Researcher: The target is 2,3,4,5-tetrahydropyridine-2,6-dicarboxylate N-acetyltransferase.

Target sequence: MENKKDSIVICPGAQVIGKVELGEDVSIWHGAVLRGDTDSITIGNNSNVQDNCVVHCTKGFPVKIGDNVSVGHGAVVHGCTLEDNVLIGMNATVLNGAHIGKNSIVGAGAVVSEGKEFPENSLILGVPAKLIKELSPEQVQMIQNNADNYVRLSKQYKDD

Starting minibinder sequence: RSPPQERLEDLLFNLAWAAFQGRDEADRAFDELLDYLENHEELDGLSKAEARRIAQIMRRDYRR

Here is the predicted structure of the unmutated complex.
Amino acid sequence: MENKKDSIVICPGAQVIGKVELGEDVSIWHGAVLRGDTDSITIGNNSNVQDNCVVHCTKGFPVKIGDNVSVGHGAVVHGCTLEDNVLIGMNATVLNGAHIGKNSIVGAGAVVSEGKEFPENSLILGVPAKLIKELSPEQVQMIQNNADNYVRLSKQYKDD
Amino acid sequence: RSPPQERLEDLLFNLAWAAFQGRDEADRAFDELLDYLENHEELDGLSKAEARRIAQIMRRDYRR
């Protein structure tokens, strides 16, 4: 593990390989694989990549993950952009060139097709994924609260 | 959007959120969504069939 900031938590079984830049208070959870070999991976502050997630890229399609992003268990984030305060549901797949606007939710099991772009404040569900509704300010705040909770939860592994 | 469509969209949000939080909450949200679809005859946006498909996709993943 190179150039790790003191606030970053990498749980047992997680693998962080190659060109990966992690912000402050990022947590990478059990069994997750981040592989920045064909292109780079950047993850902003307070973001979390949960159990058994895969973050990978294709040449020309780096992964750019913003601040306060939660990537749910088993999700595949591949060559795409997740703006700030996005939540990726369990086992969702987001493919090369996709762009998820800030304050958005991709539901469990959804598949976001290559190159698909969604505006900010979106609820995105299904296979293929589609825009269902605009999120309310309260619903947007729930995403932020979840990211904050994961920062707090990760601290138990920092001292052990 | 009509009130019934807005309610459907809210129930889909509830399910998506519950699926992220845990299985028991997700099961309750799923049942509520299906009950809603069975008791409403007119929707002016997302169809009942589409809503059921979306809910089933989420259900399969949160029951792991």

Every structure and binding outcome discussed here is computed rather than measured.

The first mutant is F13→V. Binder F13, in helix 1, rests against target I105, L123, L135, Q139 and M142. How is binding expected to compare with the starting design?

Modeller: It is predicted to be greatly impaired. Valine keeps target L123, L135 and Q139 and adds K133, but no longer reaches I105 or M142. Binder W17 also trades target I105 for N146. The phenyl ring probably fills a broad, mostly hydrophobic patch that valine cannot span.

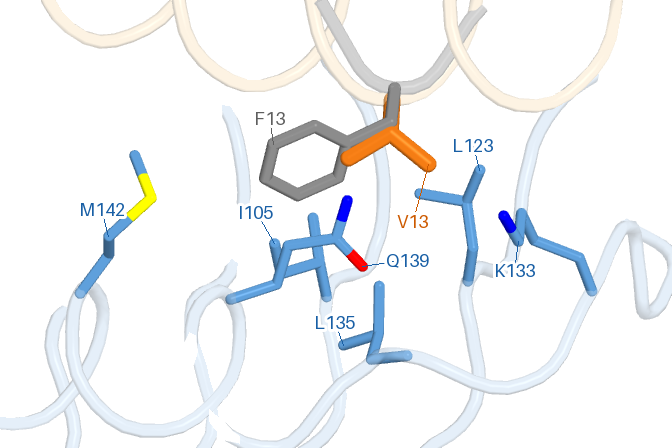
F13→V, with the old side chain in gray, the new one in orange, and target I105, L123, K133, L135, Q139 and M142 in blue. In every panel, a dashed line is a polar contact in that particular model; a bond that most other predictions lack is treated as absent in the text.

Researcher: A turn along the helix, binder W17 lies against target L87, I105 and M142. Is W17→V beneficial, detrimental or neutral?

Modeller: Detrimental, by prediction. Valine retains only target M142. The large indole seems to be needed to reach from that helical residue across to L87 and I105 on the target's strands.

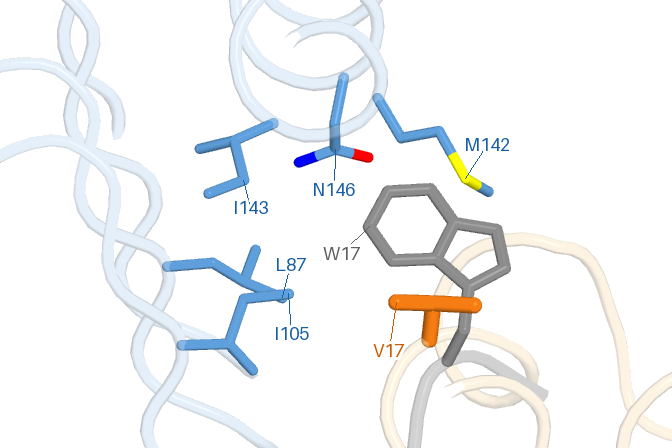
W17→V with target L87, I105, M142, I143 and N146.

Researcher: F13→L puts leucine in place of the ring that reaches target I105 and M142. Is that favourable for binding?

Modeller: No, it is modelled as strongly unfavourable. Like valine, leucine touches target L123, K133, L135 and Q139 but misses I105 and M142. An added contact between binder E9 and target I132 does not compensate. Hydrophobicity alone appears insufficient without the ring's length and flat shape.

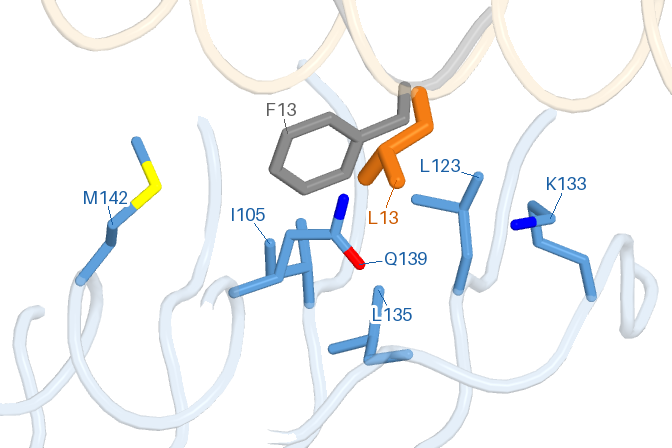
F13→L with target I105, L123, K133, L135, Q139 and M142.

Researcher: Binder P4, early in helix 1, has no lasting contact with the target. What is expected of P4→E?

Modeller: Predicted binding is comparable to the parent's. Glutamate finds no stable partner on the target either, so the position probably lies too far from the interface to matter much. Proline stays.

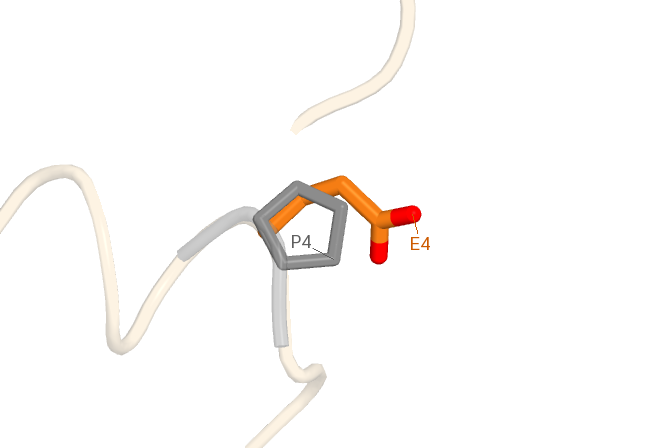
P4→E, with no target residue near enough to be drawn.

Researcher: In helix 3, binder M58 sits against target A108 and L125. Which label fits M58→Y?

Modeller: Strongly detrimental in the predictions. Tyrosine touches target A108 and hydrogen bonds to its backbone, but loses L125. Binder L12 also loses target L125, and binder I57 loses target G109 and V127. The rigid ring probably disturbs packing that flexible methionine accommodates, at a cost the hydrogen bond cannot repay.

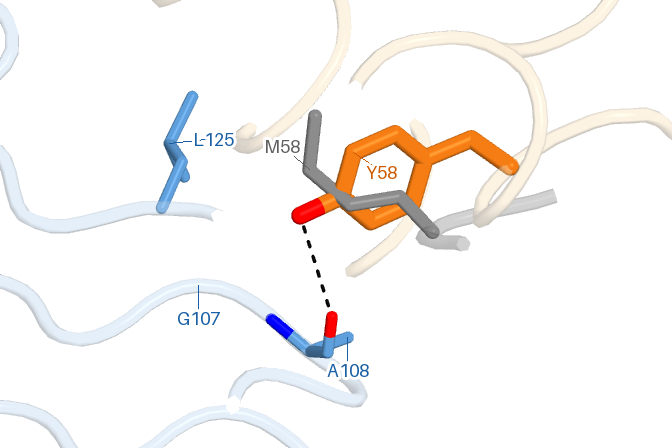
M58→Y with target G107, A108 and L125.

Researcher: Its neighbour, binder I57, covers the target loop residues G109, G126 and V127. Would I57→V be favourable?

Modeller: It is predicted to be neither favourable nor harmful. Valine gives up target G126 while holding G109 and V127. A smaller branched hydrophobic side chain apparently covers enough of these loops. The parent keeps isoleucine.

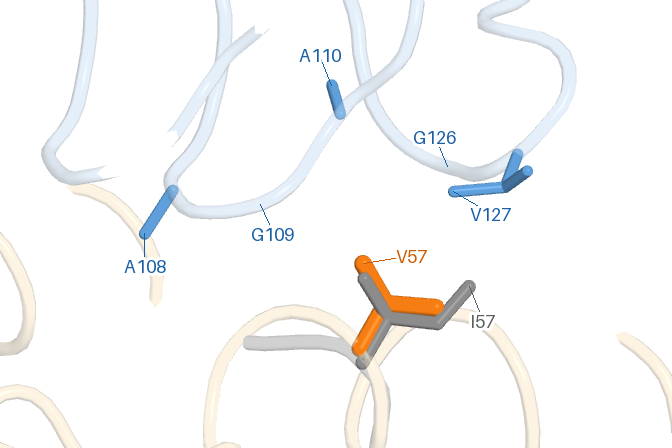
I57→V with target A108, G109, A110, G126 and V127.

Researcher: L46, in a binder loop, leans on target I132. How does L46→I compare with the parent?

Modeller: Binding is expected to be much the same. Isoleucine also meets target I132, which suggests that this contact is insensitive to where the side chain branches. The substitution is not carried forward.

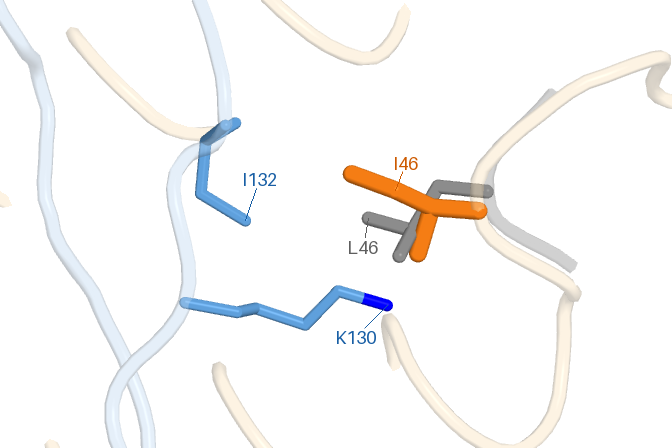
L46→I with target K130 and I132.

Researcher: Binder E50, in helix 3, forms a salt bridge with target K130. How would you classify E50→W?

Modeller: As detrimental, with a large predicted loss. Tryptophan settles against target I132, and the salt bridge disappears. The new hydrophobic contact seems a poor exchange for the charge pair, though the added bulk could also contribute.

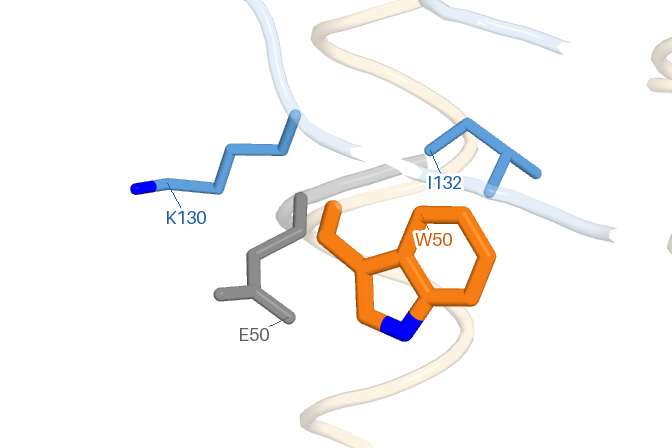
E50→W with target K130 and I132.

Researcher: Back in helix 1, binder E9 lies alongside target K133. Does E9→W favour binding?

Modeller: No, the prediction is unfavourable. Tryptophan keeps target K133 and adds I132, so the contacts alone do not explain the decline. Glutamate's negative charge may be useful near the lysine even without a salt bridge.

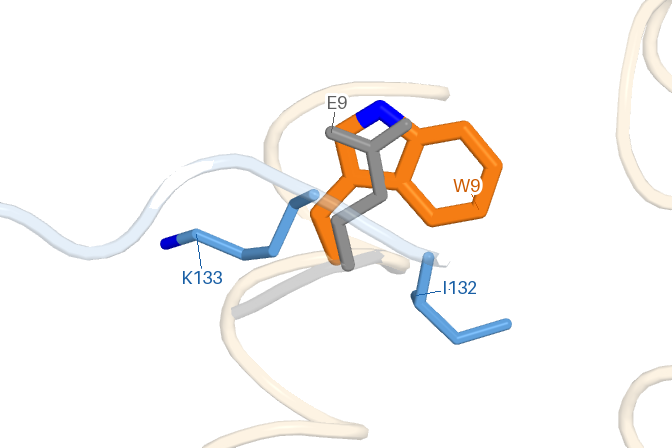
E9→W with target I132 and K133.

Researcher: E50→A trims the binder's salt-bridge partner for target K130 to a methyl group. What is the expected outcome?

Modeller: Predicted binding falls far below the parent's. Alanine makes no sustained contact with the target. Since small and bulky replacements both do badly, the lost salt bridge is the likeliest common cause.

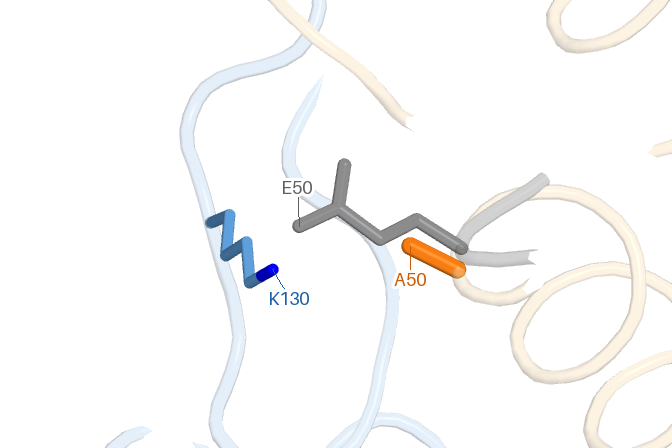
E50→A with target K130.

Researcher: E9→V places a short, branched side chain where the binder's glutamate meets target K133. Beneficial, detrimental or neutral?

Modeller: Severely detrimental, as computed. The mutant cannot be placed reliably on the target, so its contacts are uncertain. Valine removes the charge and is also less suited to a helix, and either could contribute.

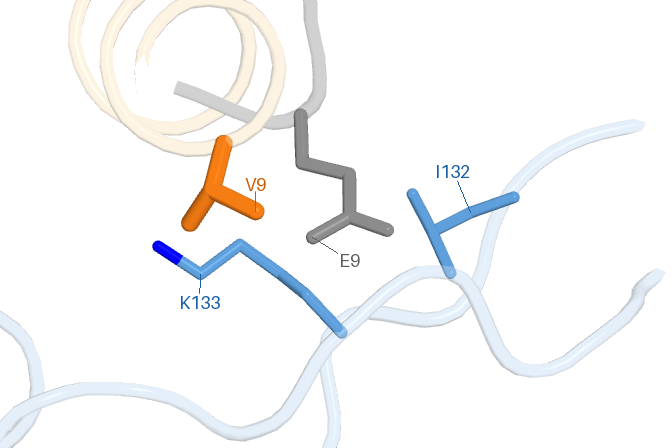
E9→V, with the mutant laid onto the parent's pose beside target I132 and K133.

Researcher: Binder A16, in helix 1, only grazes target L123 and L125. Is A16→I a favourable change?

Modeller: No, it is predicted to be highly unfavourable. No dependable bound arrangement emerges, so there are no new contacts to interpret. One possibility is that alanine sits where the helix comes close to the target, leaving too little room for isoleucine.

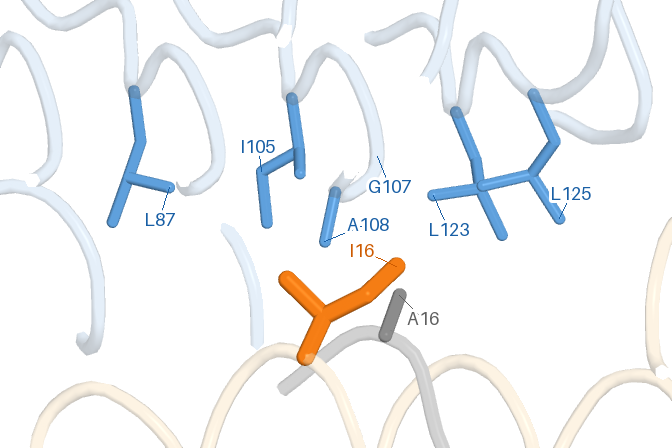
A16→I with target L87, I105, G107, A108, L123 and L125.

Researcher: Further along helix 1, binder F20 contacts target L87 and N146. Where does F20→E stand relative to the parent?

Modeller: Binding is predicted to improve, and this mutant becomes the parent. Glutamate keeps target L87, leaves N146, meets G89 and M90, and hydrogen bonds to the M90 backbone. Binder E9 also picks up target I132. The likely advantage is that glutamate's methylene groups preserve some packing while its carboxylate satisfies a backbone amide in the target loop, which a phenyl ring cannot do in the same way.

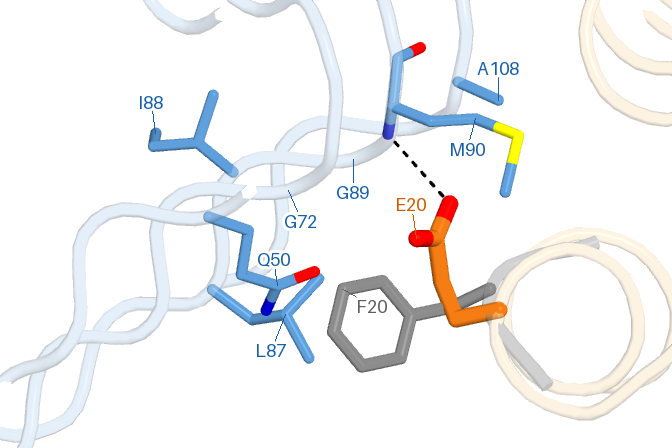
F20→E with nearby target residues including L87, I88, G89 and M90.

Researcher: In this parent, binder E9 touches target I132 and K133. Which label does E9→K receive?

Modeller: Detrimental, according to the prediction. Lysine keeps both contacts and hydrogen bonds to the backbone of target I132, while binder L46 loses its contact with that residue. A positive charge beside target K133 may outweigh the new bond. Tryptophan, valine and lysine all fare worse than glutamate, consistent with a preference for negative charge here.

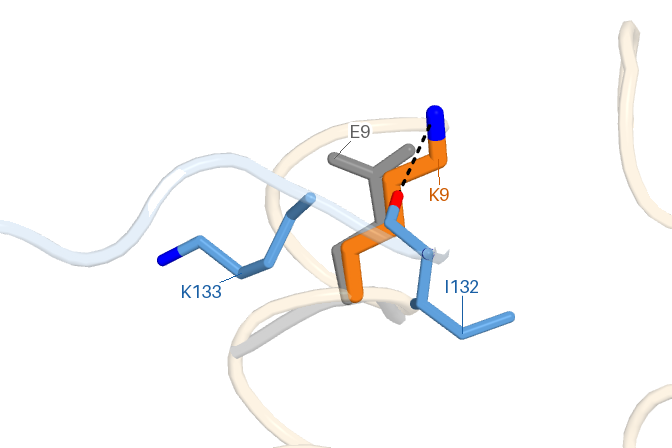
E9→K with target I132 and K133.

Researcher: L46→Y puts an aromatic ring in the binder loop where leucine rests on target I132. Is it favourable?

Modeller: It is modelled as neutral. Tyrosine leaves target I132 and only brushes K130. Meanwhile, binder W17 gains target N146, and binder E50 adds packing against target K130. These shifts may offset one another, or the loop contact may simply contribute little. Leucine is retained.

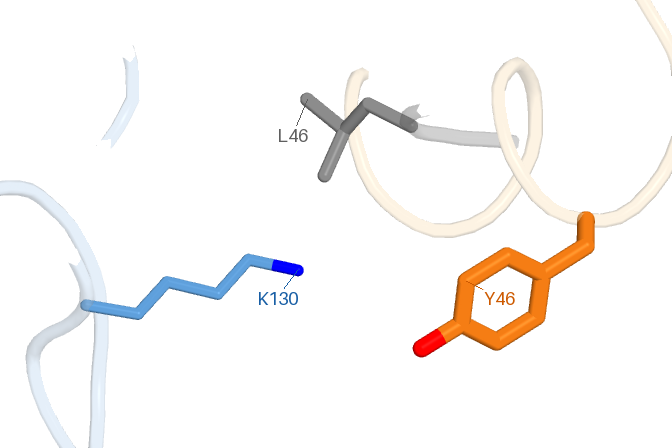
L46→Y beside target K130, with the parent laid onto the mutant's pose.

Researcher: In the current parent, D61 in helix 3 touches target N91 and hydrogen bonds to it. What is expected of D61→A?

Modeller: Predicted binding improves on the parent's, and the substitution is kept. Alanine hydrogen bonds to target N91 through its own backbone and nestles against target A108, although binder W17 loses target I105. A methyl group may fit these loops without the cost of partly burying a carboxylate, while the backbone maintains the polar link.

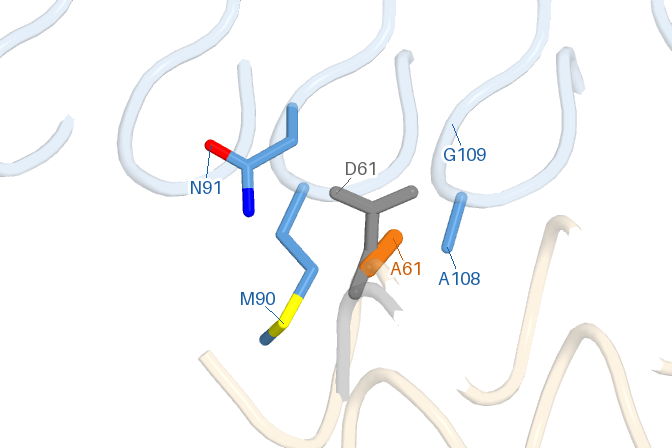
D61→A with target M90, N91, A108 and G109.

Researcher: Which design ranks highest overall?

Modeller: The one carrying F20→E + D61→A. Its predicted binding is far better than the starting design's, and its interface is modelled with confidence.

Final sequence: RSPPQERLEDLLFNLAWAAEQGRDEADRAFDELLDYLENHEELDGLSKAEARRIAQIMRRAYRR

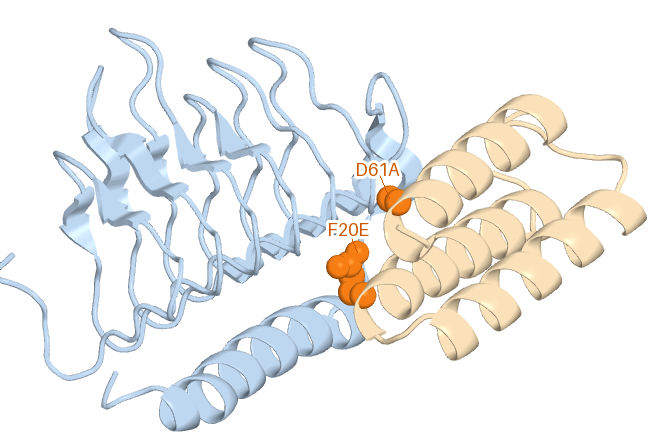
The whole final complex, with the target in pale blue, the binder in pale orange, and the side chains from F20→E + D61→A as orange spheres.

Researcher: What does this target want from a binder?

Modeller: The predictions favour large aromatic side chains in helix 1, with binder F13 and W17 covering the hydrophobic surface around target L87, I105, L123 and M142. Binder L12, I54 and M58 gather around target L125, and flexible methionine is preferred to tyrosine at 58. L12 and I54 are not varied, so their roles rest on contacts alone.

Acidic residues are favoured opposite the target's lysines: binder E50 pairs with target K130, while binder E9 lies beside target K133, which forms a salt bridge with binder D10. Near the target loop from G89 to N91, the preference is for glutamate at binder position 20 to reach the backbone, and a small, uncharged alanine at 61.

Binder positions 4, 46 and 57 tolerate the substitutions considered. The predictions argue against shrinking the aromatics at 13 and 17, removing the negative charge at 9 or 50, or adding bulk at 16 or 58, even when a replacement offers a new contact or hydrogen bond.